The target is a bacterial enzyme, 6-carboxy-5,6,7,8-tetrahydropterin synthase. The site combines strand, helix and loop residues, offering a binder nonpolar surfaces, backbone groups and a few charges.

Target sequence: MSTRIFRLTVDDHIMIAHSLQSPFFGPAQGLHGATLSIHATFERAGLDEHGVVMDIGEATGLLDQALAPLRYANLDERPEFEGTYSTTEKVIEHIAETLTSQLPEGHGLRALEVEAEEHPRARAEVRVELV

Starting nanobody (VHH) sequence: DVQLVESGGGLVQPGGSLRLSCAASGDLSSFVMVGWYRQAPGKQRELVATITDDGRTYYADSVKGRFTISRDNAKNTVYLQMNSLRPEDTAVYYCNAVRLTGEYGFDFYWGQGTLVTVSS

Computed backbone of the complex, before any changes:
Amino acid sequence: MSTRIFRLTVDDHIMIAHSLQSPFFGPAQGLHGATLSIHATFERAGLDEHGVVMDIGEATGLLDQALAPLRYANLDERPEFEGTYSTTEKVIEHIAETLTSQLPEGHGLRALEVEAEEHPRARAEVRVELV
Amino acid sequence: DVQLVESGGGLVQPGGSLRLSCAASGDLSSFVMVGWYRQAPGKQRELVATITDDGRTYYADSVKGRFTISRDNAKNTVYLQMNSLRPEDTAVYYCNAVRLTGEYGFDFYWGQGTLVTVSS
């Protein structure tokens, strides 16, 4: 029997303000708001001793805590994005780094993915290999 | 048109406690988030704690378990209870509030700060 890969996704959203100060970004060079729908996926080969990828309450709490410092933030004033553009990709990279750092010891996960959707027609995703 | 005025700072010994207050001149219930930042000499301003209008809280790792944020909308006041203070908590503490203005607009409000010094 092949090893089954299981995924648990939890979701939330944030509202941010930022500016992307390069001619490349056109109108986004000015300070503007954005609402990002965030999906965090935890991936495991097989299930743990309780038959789950991860406790859902723990997963939702981790996402909430990772998003909390970004809620209603002006990212132009945040050191986490200093020296780079706070694009959707950089925002989800930061969220993924935070989630990775907060995972409990012995979590058993093989990967973590973070996806952001600003509009229904486009989304960005980052995958972190944990093994 | 909204003013935030911090108070409650001062000199305190390590292990002591202080309660900071932030009085808003406008209706505090109109803000989606209120919070506290701090800035030590020669350092960048850092986020300390936030509370949203639906009650979600955030604390920086350096203060978790020692500081408690609360808001009293009836008194238009945000509080930061600081317990077990350490010398590294020495900073100017700034109150912050955020209000939505339409679908994509934000108004950000800042107080002028109150100095907390933790020293023997």
């Amino acid at each position: 029997m092949s090893t089954r890969i299981f995924r648990l996704t939890v979701d939330d959203h944030i509202m941010i303000a930022h500016s992307l100060q390069s001619p490349f970004f056109g109108p986004a060079q000015g300070l503007h708001g954005a609402t990002l729908s965030i999906h965090a996926t935890f991936e495991r080969a097989g299930l743990d001793e309780h038959g789950v990828v991860m406790d859902i309450g723990e997963a939702t709490g981790l996402l909430d805590q990772a998003l909390a410092p970004l809620r209603y933030a002006n990212l132009d004033e945040r050191p986490e994005f200093e020296g780079t553009y706070s694009t959707t990709e950089k925002v989800i990279e930061h969220i993924a780094e935070t989630l990775t750092s907060q995972l409990p010891e012995g979590h058993g996960l093989r990967a973590l993915e973070v996806e952001a959707e600003e509009h229904p027609r486009a989304r960005a995703e980052v995958r972190v290999e944990l093994v | 048109d909204v003013q935030l005025v911090e108070s409650g700072g001062g000199l305190v010994q390590p292990g002591g406690s202080l309660r900071l207050s932030c009085a808003a001149s406008g209706d505090l219930s109109s803000f989606v988030m209120v919070g506290w930042y701090r800035q030590a000499p020669g350092k960048q301003r850092e986020l300390v704690a936030t509370i949203t209008d639906d009650g979600r809280t955030y604390y920086a790792d350096s203060v978790k378990g020692r500081f408690t944020i609360s808001r009293d909308n009836a008194k238009n006041t945000v509080y930061l209870q600081m317990n077990s203070l350490r010398p590294e908590d020495t900073a100017v503490y700034y109150c912050n509030a955020v209000r939505l203005t339409g679908e994509y607009g934000f108004d950000f409000y800042w107080g002028q700060g109150t100095l907390v010094t933790v020293s023997s």

Every structure here is predicted, and every binding outcome is inferred from those structures without measurement. Numbering runs sequentially along each chain rather than by an antibody scheme, and all swaps are in the binder.

At the start, binder residues V32 and M33 of CDR1 and V98, L100 and F106 of CDR3 gather around target Y72. CDR3 also reaches the target's strands, while CDR2 and framework L47 meet its helical residues.

## Variant 1: Y58V

Y58V, in CDR2, makes a far poorer predicted binder than the start. Valine still lies against target A68 and P69, but other contacts vanish: binder L47 with target P69, binder R56's salt bridge to target D12, and binder Y104's packing against target G33. The larger tyrosine may help seat the whole nanobody.

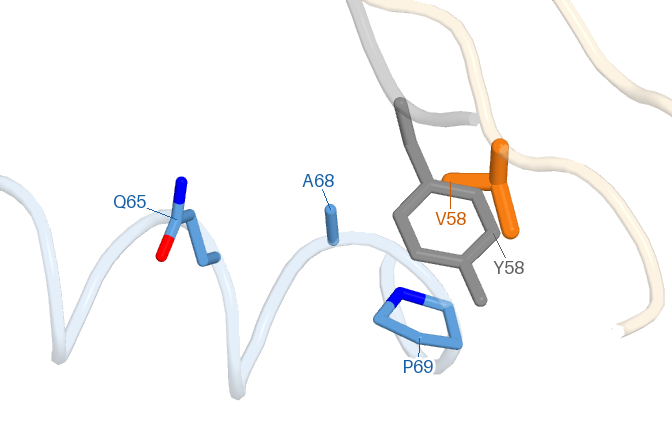
Y58V beside target Q65, A68 and P69, with the old side chain gray, the new one orange and target residues blue. Each close-up shows one of several predicted models, with close polar atoms joined by dashes; the text follows the consensus of the predictions, so the two can differ.

## Variant 2: T52W+Y104H

T52W+Y104H is a poorer predicted binder. In CDR2, threonine only grazes target Y72, whereas tryptophan covers A68, R71 and Y72. In CDR3, histidine loses tyrosine's packing and backbone hydrogen bond with target G33. Either that loss or tryptophan's bulk could be responsible.

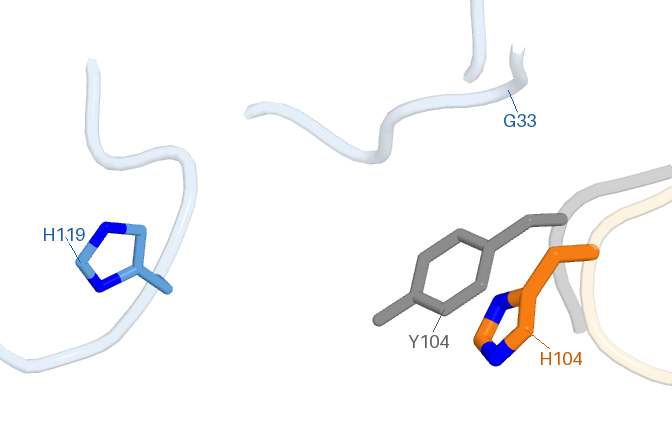
Y104H with target G33 and H119.

## Variant 3: V32A+Y58D

V32A+Y58D gives a far poorer predicted binder, with no reliable placement on the target. Alanine shortens a side chain that meets target Y72, and aspartate puts a charge where a ring rested on nonpolar target A68 and P69. Both plausibly weaken hydrophobic packing.

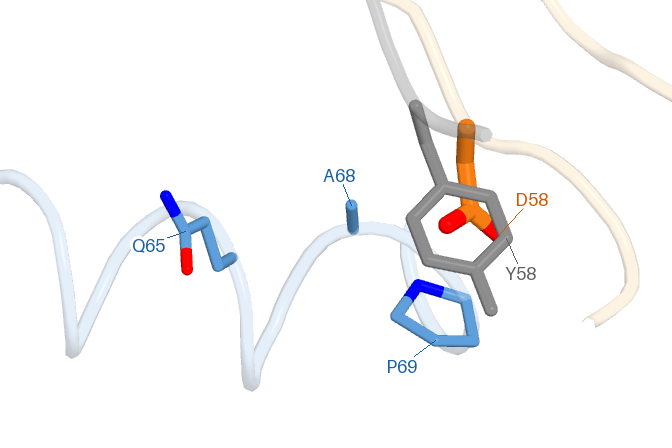
Y58D with target Q65, A68 and P69.

## Variant 4: V98Y+F106G

The CDR3 pair V98Y+F106G is also a far poorer predicted binder, and its position is uncertain. Glycine removes the ring that spans target M15, I16, A17 and Y72, while tyrosine may crowd the space valine occupies beside that same Y72.

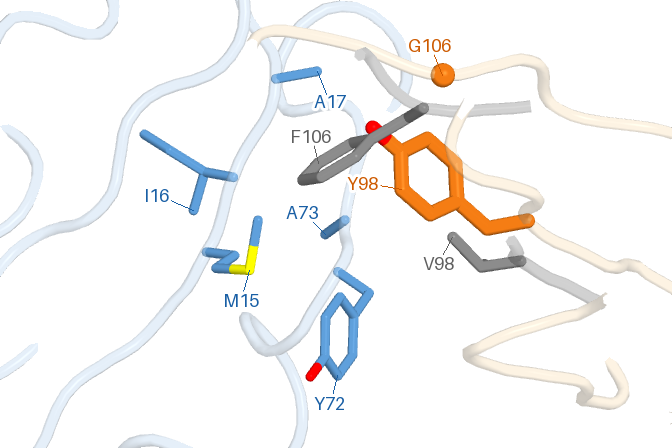
V98Y+F106G with target M15, I16, A17, Y72 and A73.

## Variant 5: V32L+F108Y

V32L+F108Y leaves predicted binding about unchanged, so the start remains the running best. Leucine keeps valine's contact with target Y72. In CDR3, F108 rests on target A17, A73 and N74; tyrosine retains the N74 packing and hydrogen-bonds to the backbone of Y72 and N74. Losses may offset those bonds: binder Q44 no longer hydrogen-bonds to target E82, and binder L100 leaves target M15 and Y72.

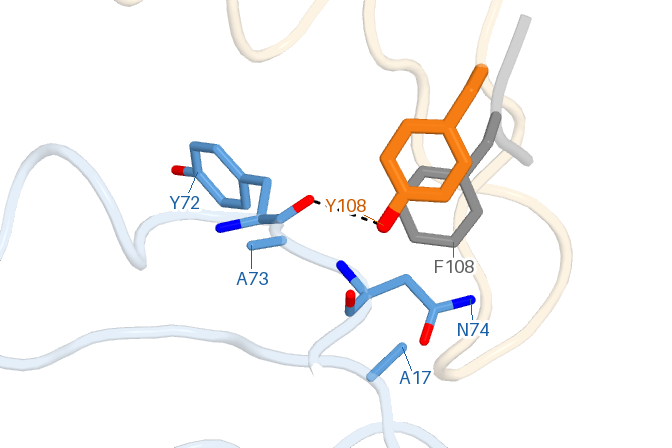
F108Y with target A17, Y72, A73 and N74.

## Variant 6: L100I+F106R

With L100I+F106R, the nanobody is a far poorer predicted binder and cannot be placed with confidence. Arginine brings a charge to phenylalanine's largely nonpolar patch, where burial would probably be costly. Isoleucine branches closer to the backbone than leucine and may also fit target M15 and Y72 less well.

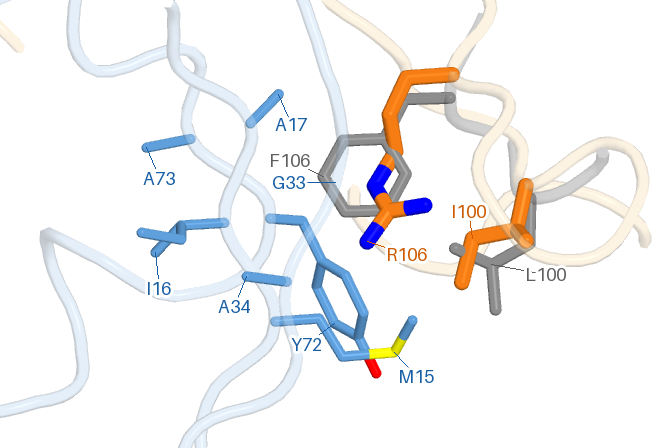
L100I+F106R laid onto the earlier design's pose, with target M15, I16, A17, G33, A34, Y72 and A73.

## Variant 7: M33L+Y104D

M33L+Y104D is a better predicted binder and becomes the running best. Leucine takes over methionine's contact with target Y72. Aspartate keeps the backbone hydrogen bond to target G33 without tyrosine's packing, and binder V98 loses contact with target Y72. These contacts do not explain the gain, and neither swap can be credited alone.

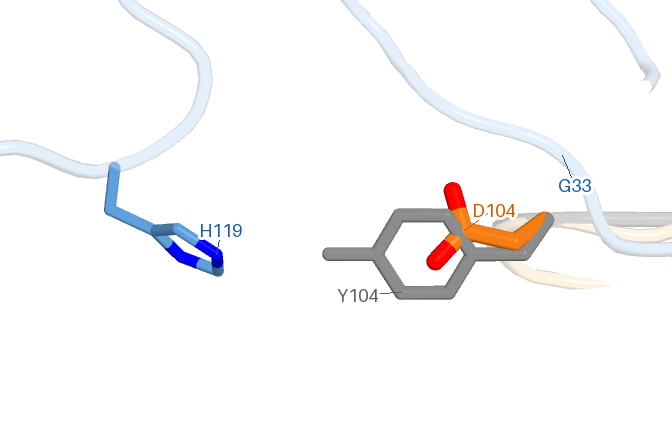
Y104D with target G33 and H119.

## Variant 8: T50Y+Y58G

Against this new running best, T50Y+Y58G is a far poorer predicted binder, lacking a dependable pose. Glycine strips away the CDR2 ring over target A68 and P69. A new ring at position 50, where threonine only brushes target A68, apparently cannot substitute and may itself obstruct the fit.

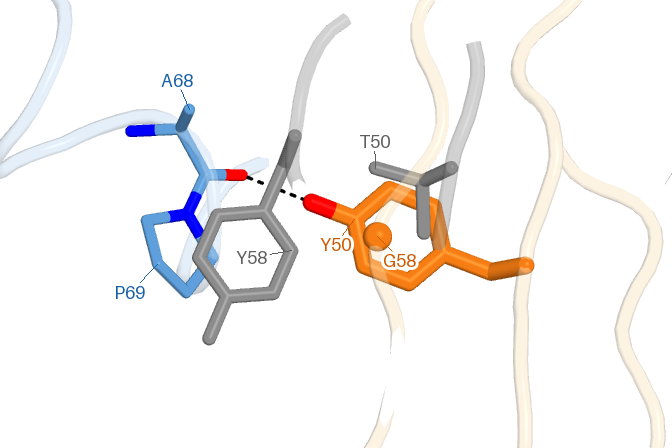
T50Y+Y58G with target A68 and P69.

## Variant 9: T52L

T52L yields a better predicted binder and joins M33L+Y104D in the running best. Threonine scarcely reaches target R71 and Y72, whereas leucine sits against Y72. The gain belongs to this single swap, probably because a longer, nonpolar side chain buries more of the target's ring.

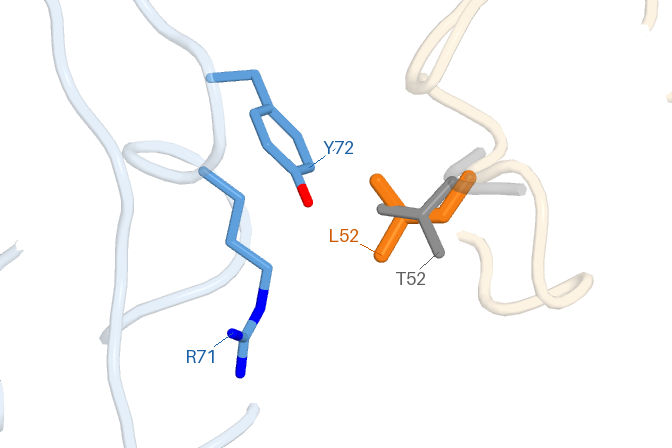
T52L with target R71 and Y72.

## Variant 10: V32F

V32F produces a far poorer predicted binder, with no trustworthy pose. Valine already contacts target Y72, and leucine is accommodated in variant 5. A rigid aromatic ring probably exceeds the room available at this CDR1 position.

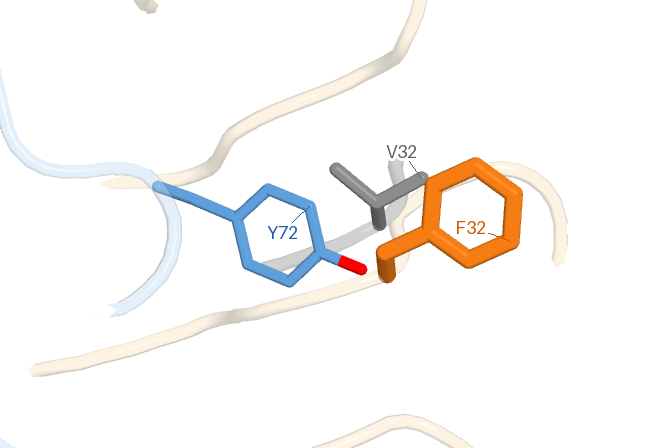
V32F with target Y72.

## Variant 11: R56G+D104E

R56G+D104E is a comparable predicted binder and is not kept. Glycine removes a salt bridge to target D64 but also a like-charge approach to target R71, effects that may cancel. In the running best, binder D104 touches target G33 and hydrogen-bonds to its backbone and to target T35. Glutamate instead lies against G33 and A34 and bonds to both the backbone and side chain of T35.

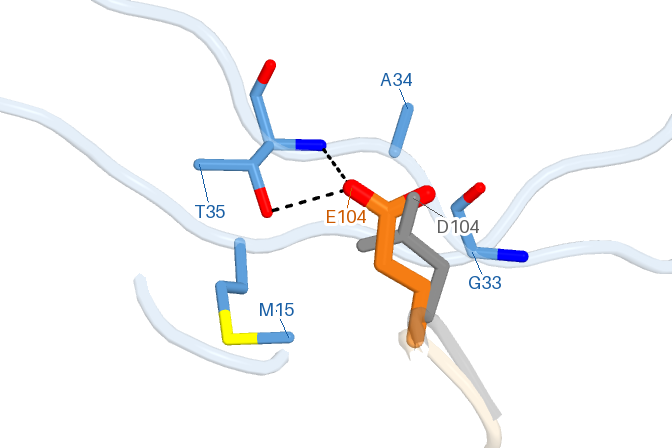
D104E with target M15, G33, A34 and T35.

## Variant 12: L100F+D104R

L100F+D104R makes a poorer predicted binder. Phenylalanine keeps leucine's contact with target M15 but loses Y72. Arginine merely skims target H32 and G33, giving up aspartate's hydrogen bonds. Both side chains grow yet engage less of the target, and either could account for the decline.

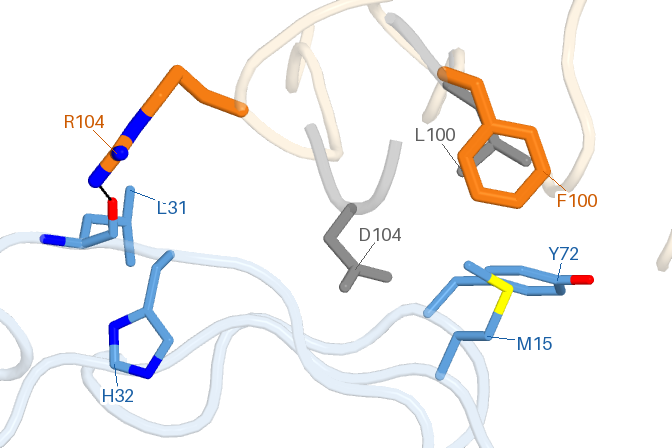
L100F+D104R with target M15, L31, H32 and Y72, the old binder laid onto the new pose.

## Variant 13: V32L+L52F

V32L+L52F is a far poorer predicted binder. Binder L32 still meets target Y72, but F52 trades that residue for target A68 and R71. Binder L100 also leaves target Y72, and D104 loses its backbone bond to target G33. Since V32L is tolerated in variant 5, suspicion falls on the ring at 52, although the two enlargements may act together.

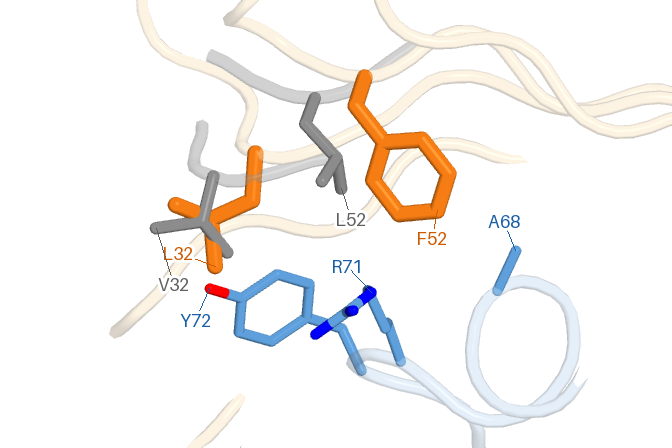
V32L+L52F with target A68, R71 and Y72.

## Variant 14: L100S+F106Y

L100S+F106Y gives a poorer predicted binder. Small, polar serine holds neither of leucine's contacts with target M15 and Y72. Tyrosine keeps phenylalanine's contacts with target M15, G33 and Y72 but drops I16 and A17. Thinner coverage of the nonpolar patch is a likely cause.

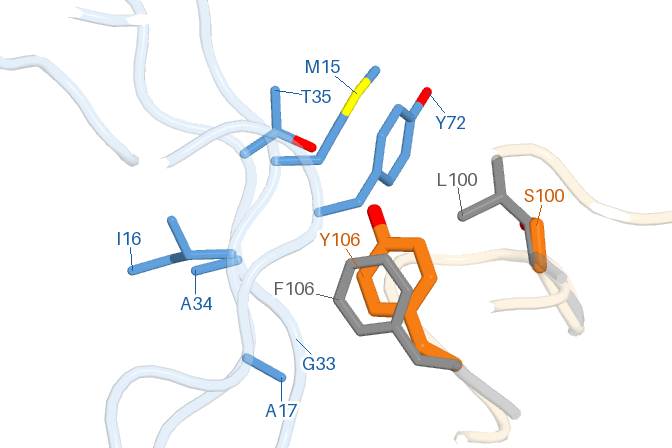
L100S+F106Y with target M15, I16, A17, G33, A34, T35 and Y72.

## Variant 15: R56S+D104G

R56S+D104G roughly matches the running best as a predicted binder and is not carried forward. Serine loses both arginine's attraction to target D64 and its repulsion from target R71. Glycine hardly meets target G33 and lacks aspartate's hydrogen bonds. Those bonds therefore seem dispensable, unless the swap at 56 compensates for them.

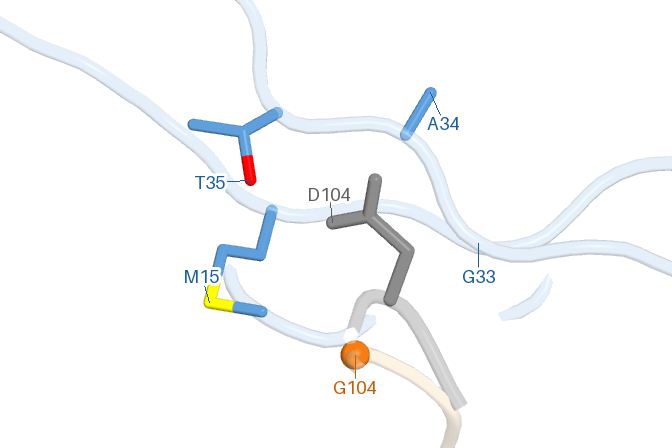
D104G with target M15, G33, A34 and T35.

## Variant 16: Y58F+F106Y

Y58F+F106Y, which removes one hydroxyl and adds another, is a poorer predicted binder. Binder F58 still covers target A68 and P69. Y106 gains a hydrogen bond to the backbone of target I16 but loses target Y72. Both variants containing F106Y decline, suggesting that its hydroxyl suits the patch poorly, though neither isolates it.

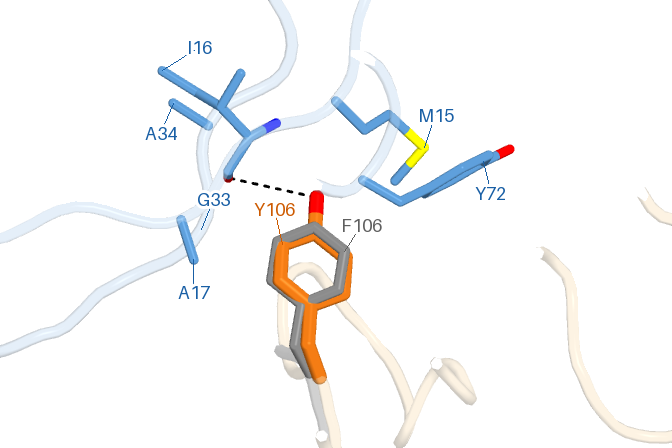
F106Y with target M15, I16, A17, G33, A34 and Y72.

## Variant 17: L33D+D104H

L33D+D104H is a poorer predicted binder and adopts a different pose. Binder D33 touches target Y72, as leucine does, and adds a hydrogen bond to it, while H104 loses aspartate's hold on target G33 and T35. The new bond may not repay that loss or the cost of drawing a charge out of water.

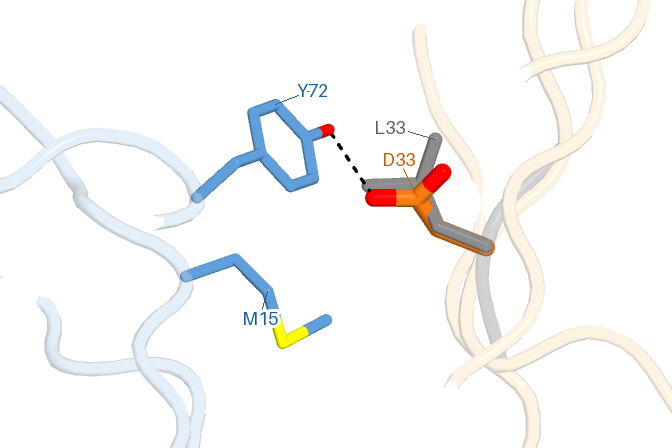
L33D with target M15 and Y72, the old binder laid onto the new pose.

## Variant 18: V34L+F106M

V34L+F106M makes a better predicted binder and becomes the running best. Binder position 34, in CDR1, has no lasting target contact before or after. Methionine keeps phenylalanine's contacts with target M15, I16, A17 and Y72 but not G33, and binder D104 loses its backbone bond to that glycine. The contacts leave the gain unexplained; methionine's flexibility or an internal adjustment around leucine might contribute.

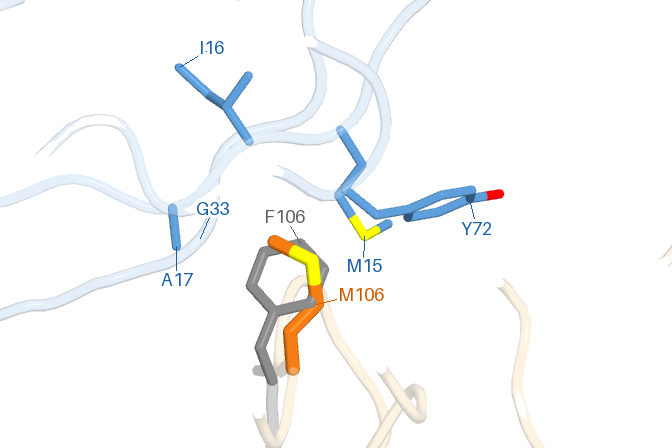
F106M with target M15, I16, A17, G33 and Y72.

The best design overall carries M33L+V34L+T52L+Y104D+F106M. It is a far better predicted binder than the start, with a confidently modelled interface.

Final sequence: DVQLVESGGGLVQPGGSLRLSCAASGDLSSFVLLGWYRQAPGKQRELVATILDDGRTYYADSVKGRFTISRDNAKNTVYLQMNSLRPEDTAVYYCNAVRLTGEDGMDFYWGQGTLVTVSS

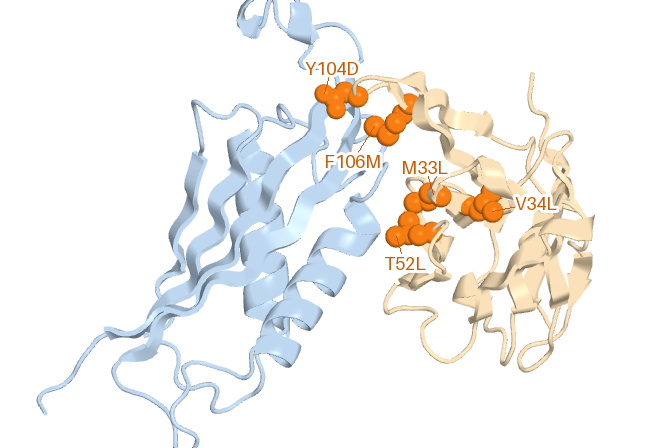
The final complex, with the target pale blue, the binder pale orange and side chains that differ from the start as orange spheres.

## What the target wants

The predictions favor a close-fitting nonpolar collar around target Y72, formed by binder V32, L33, L52, V98, L100 and M106. Leucine at 52 is the only improvement isolated by a single swap. At 106, they favor a hydrophobic side chain, methionine in the best design, that links target Y72 to M15, I16 and A17. Beside this core, they favor keeping binder Y58 over target A68 and P69, while binder F108 covers target A17, A73 and N74.

The polar contacts appear more forgiving. Binder D104 hydrogen-bonds to target T35, but glutamate or glycine gives similar predicted binding when paired with a small residue at 56. Histidine and arginine at 104 occur only in poorer predicted binders, always alongside another swap.

The predictions argue most directly against phenylalanine at binder position 32 and valine at 58. Paired swaps also caution against aromatic bulk at 52, aspartate at 33, aspartate or glycine at 58, replacing L100, and glycine, arginine or tyrosine at 106. On this surface, they favor well-sized hydrophobic side chains over extra bulk or extra hydrogen bonds.